Mutating a helical minibinder against Hydra CCDC87

The target, from coiled-coil domain-containing protein 87 of Hydra vulgaris, has this sequence: MNEEQTKYISYLKEKKLELKNKHQQFQPGHWNPFCIFIDGLEQEKSLNDLLNVEAEHLNDKALISKLQDRLEQIWDSLKMSFQHRVAMTLKYYSVDIKIISEVVEAWEAVAELIVKRENVLLEIFAFEQLASDPGRFFEKGFQGSSEARMNEAKIRAKQNKDIVRLEKKICKLIQYIKQRFHDHVFYKDVNYQFKMKTDRLEMLNWLRIEKNTIINS

The starting design is a 69-residue minibinder: MSEETKERIRALRNRVASARITLQFLDRLRQKAESEEQRELVEEKMEMVGELGDAAALELQEILEREAS

Here is the predicted structure of the unmutated complex.
């Protein structure tokens, strides 16, 4: 081993110890000489290194890029805050790429159902605003016919059936994610299992506030 | 080479690979940051992940050099 190799190895060992001991605020964009050394190590592919490196690494780059795109779509669908996206990325930091794929599949499935449920909630809210219109009591000619009441009951029954079906599917996926990944499912950074329990009460409160605003304007 | 050493090499390679994946995800988040506060948060975490990956790679290199002699 020549003098230059010995000096370089000593430098890396000193740097490793320094990194181990730091409480750190790194400057952004700081060059790390270990990155050059790491790249050199990976490019030196001996037969022993090939035996220890799985052949799937070439396919892993394409898979990882697709998983990144899918995860970003999940985050957009669930309206996750930036801080939550960073936290989720760090949580799965040490996870095997196969497990990352399972995470993305589970979260895609639940995100799709949550978006559907949120759309049903919007439809219910819009419907109940009309049904709660104070002016309906004072309309002449609208006698509150049994046909109008029956049609409203049919709409409410359909909306309830749709939302209950979605909630059952979502609850199954939330439990799977909790058991498999020790994680919780959020929408707009609100725990979704909790949100499903409180949504009807929140809607009634909003409708009461809106009614009071109309009266006081 | 012992089975314990083979397992350690395998674990270290996995940690380096995981760090690289996480850095790619964090870099995409950094590019989408809308405030300096968000950018600083991501850059802090990228530095932390990079250091953990570098430490793993250094230990791996030391083991491979020792076993190659």
């Amino acid at each position: 081993m020549n003098e230059e190799q010995t000096k370089y190895i000593s430098y890396l060992k000193e740097k490793k110890l320094e990194l181990k001991n730091k409480h750190q605020q790194f400057q952004p964009g700081h060059w790390n000489p270990f990155c050059i050394f790491i790249d050199g190590l990976e490019q030196e592919k001996s037969l022993n290194d090939l035996l220890n490196v799985e052949a799937e690494h070439l396919n892993d780059k394409a898979l990882i890029s697709k998983l990144q795109d899918r995860l970003e779509q999940i985050w957009d669908s669930l309206k996750m805050s930036f801080q939550h996206r960073v936290a989720m990325t760090l949580k799965y930091y040490s996870v095997d790429i196969k497990i990352i794929s399972e995470v993305v599949e589970a979260w895609e499935a639940v995100a799709e159902l949550i978006v559907k449920r949120e759309n049903v909630l919007l439809e219910i809210f819009a419907f109940e605003q009309l049904a709660s219109d104070p002016g309906r009591f004072f309309e002449k000619g609208f006698q509150g016919s049994s046909e109008a009441r029956m049609n409203e009951a049919k709409i409410r029954a359909k909306q309830n059936k749709d939302i209950v079906r979605l909630e059952k599917k979502i609850c199954k996926l939330i439990q799977y994610i909790k058991q498999r990944f020790h994680d919780h499912v959020f929408y707009k950074d609100v725990n979704y299992q909790f949100k499903m329990k409180t949504d009807r009460l929140e809607m009634l409160n909003w409708l009461r506030i809106e009614k009071n605003t109309i009266i006081n304007s | 080479m012992s089975e314990e050493t083979k397992e350690r090499i395998r674990a270290l390679r996995n940690r380096v690979a995981s760090a690289r994946i996480t850095l790619q995800f964090l870099d995409r988040l950094r590019q989408k940051a809308e405030s300096e506060e968000q950018r600083e948060l991501v850059e802090e975490k990228m530095e932390m992940v990079g250091e953990l990956g570098d430490a793993a790679a250094l230990e791996l290199q030391e083991i491979l050099e020792r076993e190659a002699s």

The binder's first helix lies against a largely hydrophobic target surface that includes Ile64, Leu71, Trp75, Phe82, Val86 and Tyr93, bordered by Gln68, Asp69 and Glu72. Its second helix shares that surface and reaches target Leu12 and Lys16. No experiments stand behind these structures or binding outcomes; all are computed predictions. Each design is made from and compared with the reference, the best design so far, which is initially the starting sequence.

1. Q38V replaces a glutamine in binder helix 2 that rests against target Phe82. With this mutation, the predicted association deteriorates sharply. Val38 still meets Phe82, but the binder shifts: its Val42 leaves that ring, its Gln24 loses a backbone hydrogen bond to target Gln68, and its Phe25 trades target Thr89 for Tyr93. A β-branched residue here may disturb how the helix sits.

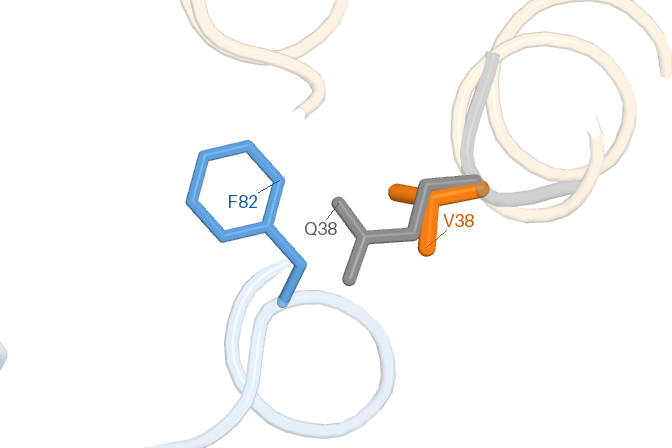
Q38V beside target Phe82, with the old side chain gray, the new one orange and target residues blue. Only one of the repeated predictions is pictured each time, with dashes for its possible hydrogen bonds; the text follows the consensus of the predictions, so the two can differ.

2. A55Q enlarges an alanine in binder helix 2 that has no steady target contact. Predicted affinity shows no real departure from the reference, which stays. Gln55 finds no lasting partner either, which probably explains the indifference, although binder Phe25 picks up target Ile64.

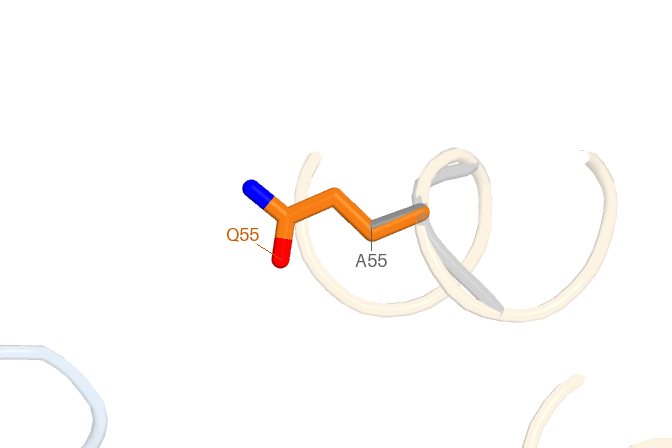
A55Q on the binder, with no target residue near enough to draw.

3. V42A trims a valine in binder helix 2 that touches target Phe82. The computed effect on binding is favorable, and this design becomes the reference. Ala42 keeps the contact, while binder Lys45 now reaches target Val86. Alanine favors helices, and its smaller size may let this one settle more comfortably against the ring.

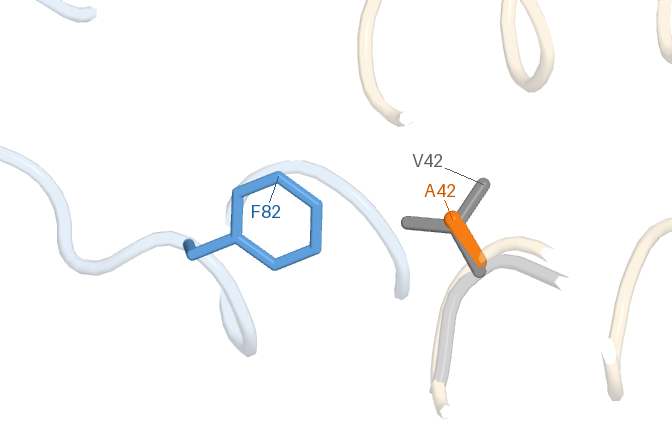
V42A beside target Phe82.

4. S18M changes a serine in binder helix 1 that only grazes target Tyr93 and Ser94. Swap in methionine and the design ends up a stronger predicted binder, so the mutation is carried forward with V42A. Met18 lies against target Tyr93 and Ile97. Binder Asn14 gains a hydrogen bond to the backbone of Ile97, binder Ile21 also meets that residue, and binder Val49 contacts Tyr93. The long, flexible side chain probably fills hydrophobic space that serine leaves empty.

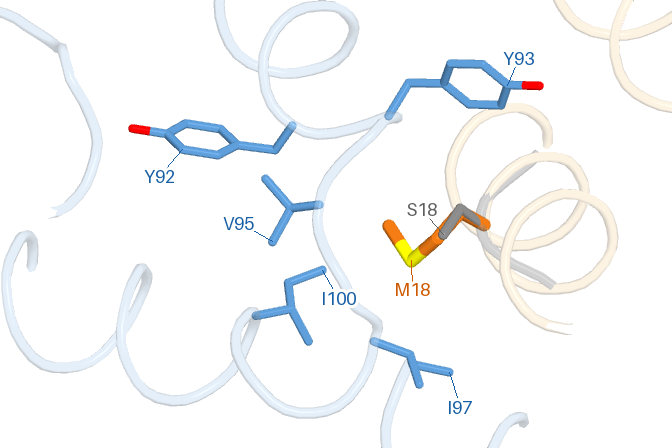
S18M among target Tyr92, Tyr93, Val95, Ile97 and Ile100.

5. N14Y replaces the asparagine in binder helix 1 that bonds to the backbone of target Ile97. It yields a binder expected to grip less firmly than the reference. Tyr14 bonds to the backbone of target Val95 instead, and binder Ile21, Gln24 and Leu41 lose interactions with target Ile97, Gln68 and Phe82, respectively. Accommodating the longer side chain seems to displace the binder.

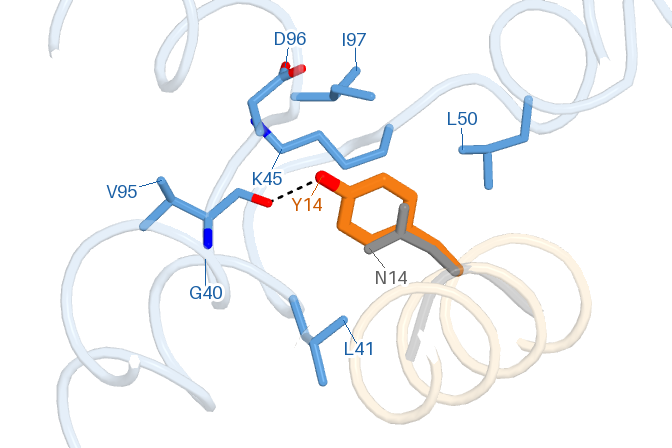
N14Y with target residues including Val95, Asp96 and Ile97.

6. M18W puts tryptophan where binder Met18 contacts target Tyr93 and Ile97. This form is predicted to hold the target less tightly. Trp18 touches Tyr93 and Ser94 instead, binder Asn14 and Ile21 both release Ile97, and binder Gln24 loses its backbone hydrogen bond. Since methionine outperforms both serine and tryptophan, the position appears to need reach without a broad, rigid ring.

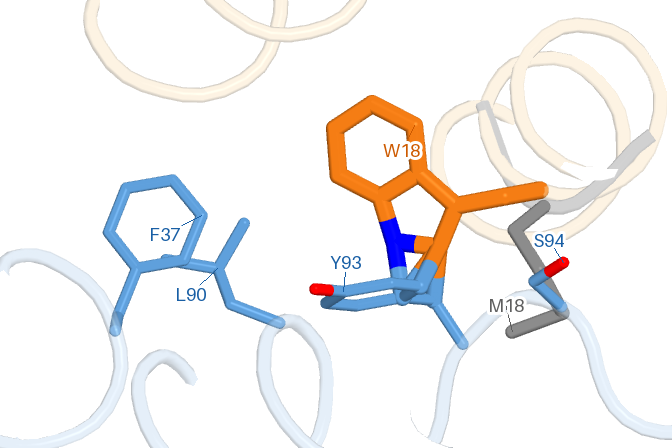
M18W with target Phe37, Leu90, Tyr93 and Ser94.

7. K45V shortens a lysine in binder helix 2 that lies across target Val86 and Leu90. With valine, the modelled association weakens. Val45 touches the same residues, but the binder adopts a different pose. Lysine's long hydrocarbon stem can serve as a packing surface, and valine may be too short to supply one from the original position.

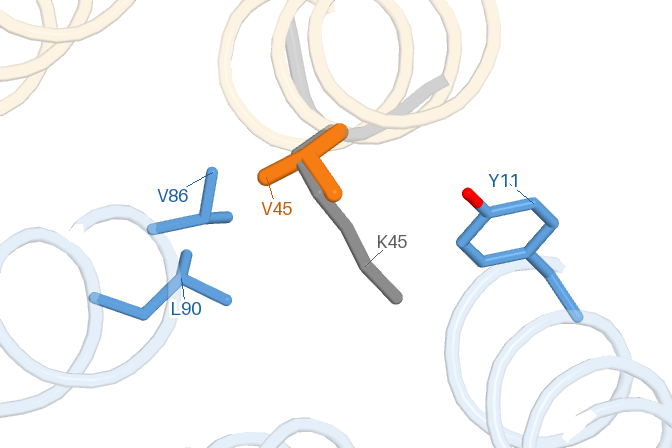
K45V with target Tyr11, Val86 and Leu90.

8. R15W replaces an arginine in binder helix 1 that brushes target Tyr93. Computed affinity declines from the reference. Trp15 makes only glancing contact with target Val95, while binder Asn14, Met18 and Ile21 all lose target Ile97, and Met18 picks up target Ser94. The bulky ring apparently disrupts its neighbors while adding little itself.

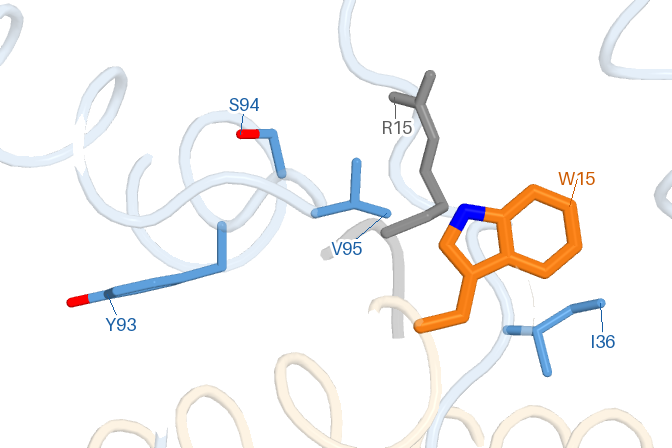
R15W with target Ile36, Tyr93, Ser94 and Val95.

9. R28Y changes an arginine in binder helix 1 that hydrogen-bonds to target Gln68, lies against Gln68 and Glu72, and forms salt bridges with Asp69 and Glu72. The predicted effect is about neutral, and the reference keeps arginine. Tyr28 preserves the packing and hydrogen-bonds to Glu72, while binder Asn14 and Leu23 gain target Asp96 and Trp31, respectively. These contacts may offset the lost salt bridges.

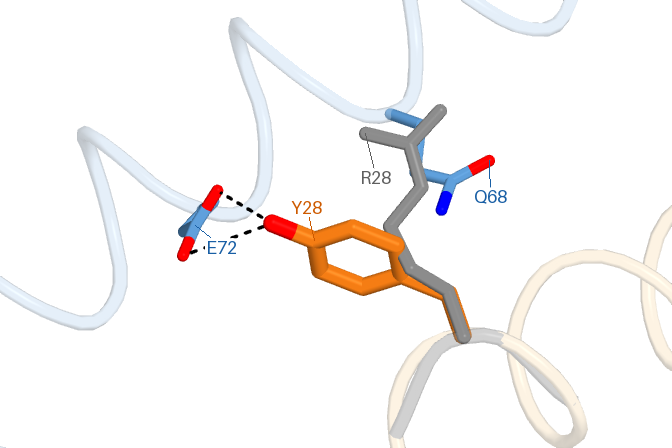
R28Y beside target Gln68 and Glu72.

10. G53V adds a side chain where a glycine in binder helix 2 just skims target Tyr93. Put in valine and the design comes out a weaker predicted binder. Val53 has no stable target contact, binder Asn14 and Ile21 lose target Ile97, and binder Gln24 loses its backbone hydrogen bond. The cost looks indirect, perhaps arising from altered packing between the binder's helices.

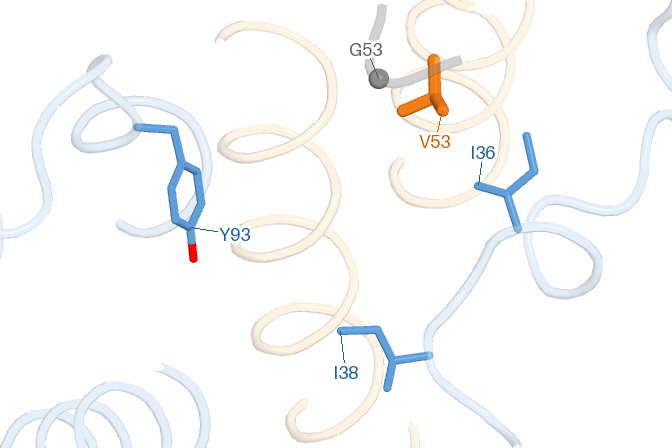
G53V with target Ile36, Ile38 and Tyr93.

11. F25I removes an aromatic ring in binder helix 1 that contacts target Gln68, Leu71 and Thr89. It yields a binder predicted to grip more firmly, and joins V42A and S18M in the reference. Ile25 keeps the same partners, binder Arg13 gains a salt bridge with target Glu44, and binder Asn14 meets target Asp96. A more compact hydrophobic side chain may seat the helix better.

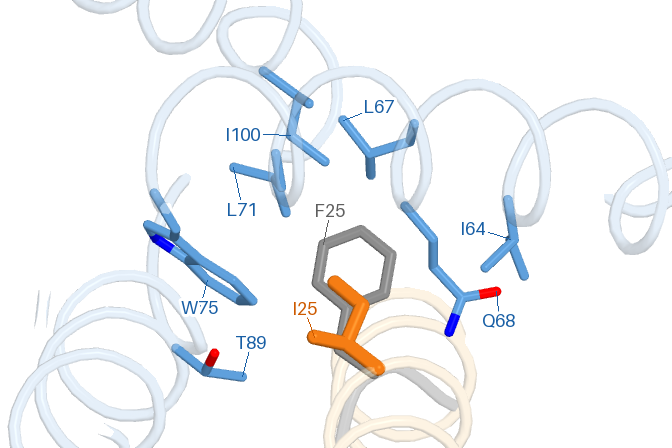
F25I among target residues including Gln68, Leu71, Trp75 and Thr89.

12. L29D replaces a leucine in binder helix 1 that nestles among target Trp75, Phe82, Arg85 and Val86. This form is predicted to grip far less tightly. The binder cannot be placed reliably, so its new contacts are unknown. The likely problem is the cost of burying a charge in a mostly hydrophobic pocket, even with Arg85 nearby.

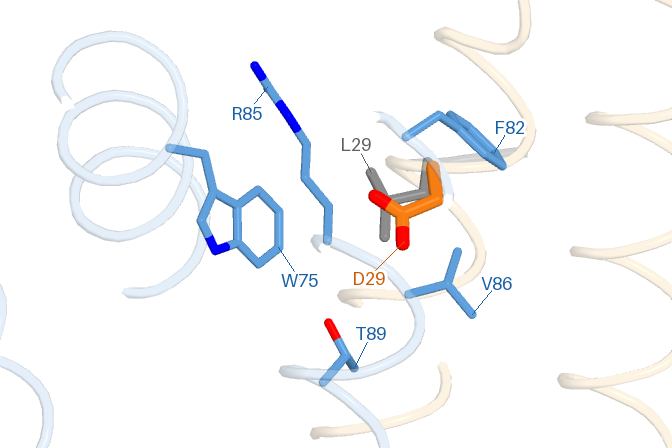
L29D with target Trp75, Phe82, Arg85, Val86 and Thr89.

13. D54L replaces an aspartate in binder helix 2 that forms a salt bridge with target Lys16. With leucine, the predicted association seems to hold, and the reference is unchanged. Leu54 rests against target His23, while binder Arg13 loses its bridge to target Glu44. New packing may balance the lost charge pairs, or those pairs may contribute little.

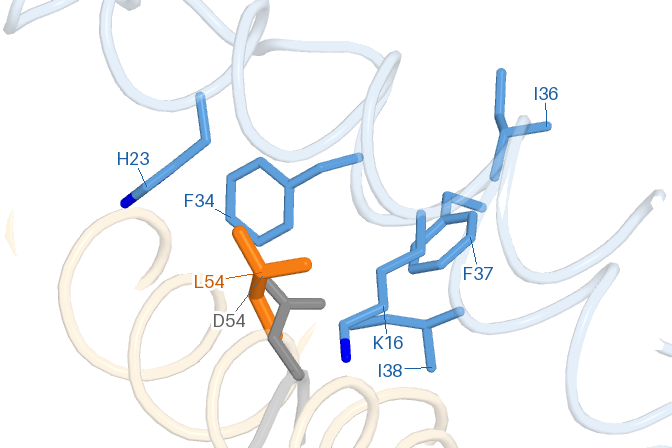
D54L with target residues including Lys16 and His23.

14. R20M changes an arginine in binder helix 1 that lies against target Phe37 and pairs with target Asp60. Computed affinity stays level with the reference, which is retained. Met20 keeps Phe37 without the salt bridge. Binder Arg13 trades target Glu44 for the backbone of Leu50, and binder Val16 gains target Leu51, while binder Ile21 and Ile25 lose target Ile64 and Gln68, respectively. Gains and losses plausibly cancel.

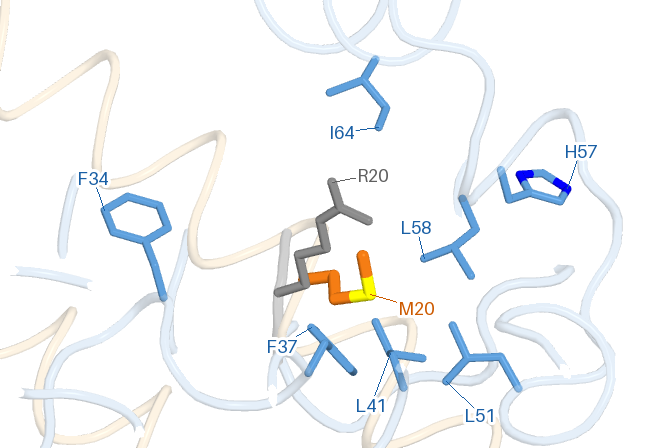
R20M with target residues including Phe37, Leu51 and Ile64.

15. E43I replaces a glutamate in binder helix 2 that has no consistent target partner. The modelled effect on binding is neutral, and the mutation is not kept. Ile43 only grazes target Phe34, probably too lightly to matter, and binder Arg13 again loses its salt bridge.

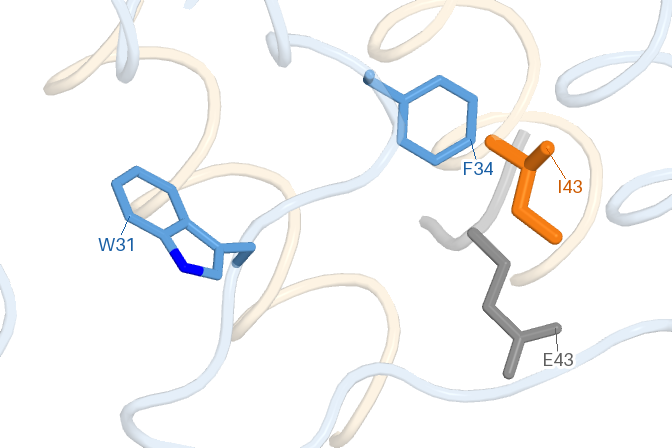
E43I with target Trp31 and Phe34.

16. R20Q returns to binder Arg20, the partner of target Phe37 and Asp60. Swap in glutamine and the design is expected to bind much like the reference, which stays. Gln20 contacts target Phe34 instead, and the salt bridges from binder positions 13 and 20 both disappear. As methionine is also tolerated, a positive charge here seems unnecessary.

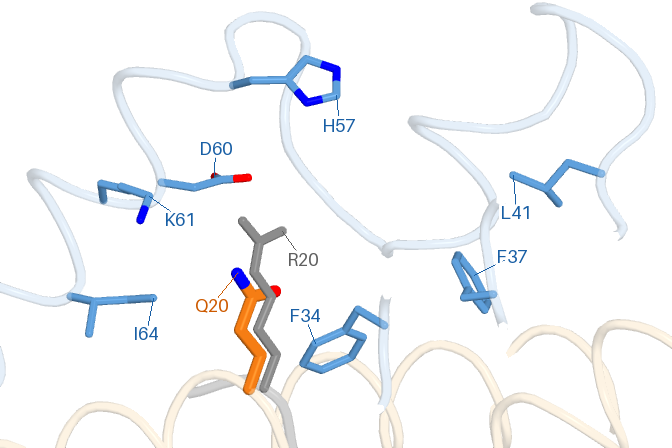
R20Q with target residues including Phe34, Phe37 and Asp60.

The best design overall is S18M/F25I/V42A, which has a confidently modelled interface and is predicted to bind far better than the start: MSEETKERIRALRNRVAMARITLQILDRLRQKAESEEQRELAEEKMEMVGELGDAAALELQEILEREAS

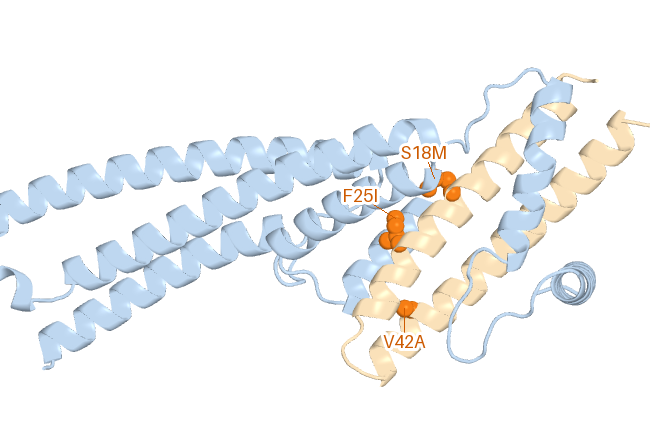
The final complex, with the target pale blue, the binder pale orange and the side chains changed by S18M/F25I/V42A as orange spheres.

The predictions favor hydrophobic side chains sized to each part of this target. On the binder, that means a flexible methionine at 18 against target Tyr93, Ile97 and Ile100, a compact isoleucine at 25 against target Leu71 and Thr89, leucine at 29 in the pocket by target Trp75, and a small alanine at 42 beside target Phe82. They also favor keeping binder Asn14 for its bonds to the target backbone, along with binder Gln38 and Lys45. The salt bridges from binder positions 13, 20, 28 and 54 appear more negotiable, though no design removes them all.

Above all, the predictions argue against aspartate at binder position 29 and valine at 38. They also disfavor valine at 45 or 53 and large aromatics at 14, 15 or 18. Several of these mutations loosen contact with target Ile97, so judge each by what happens across the interface as well as by what the new side chain touches.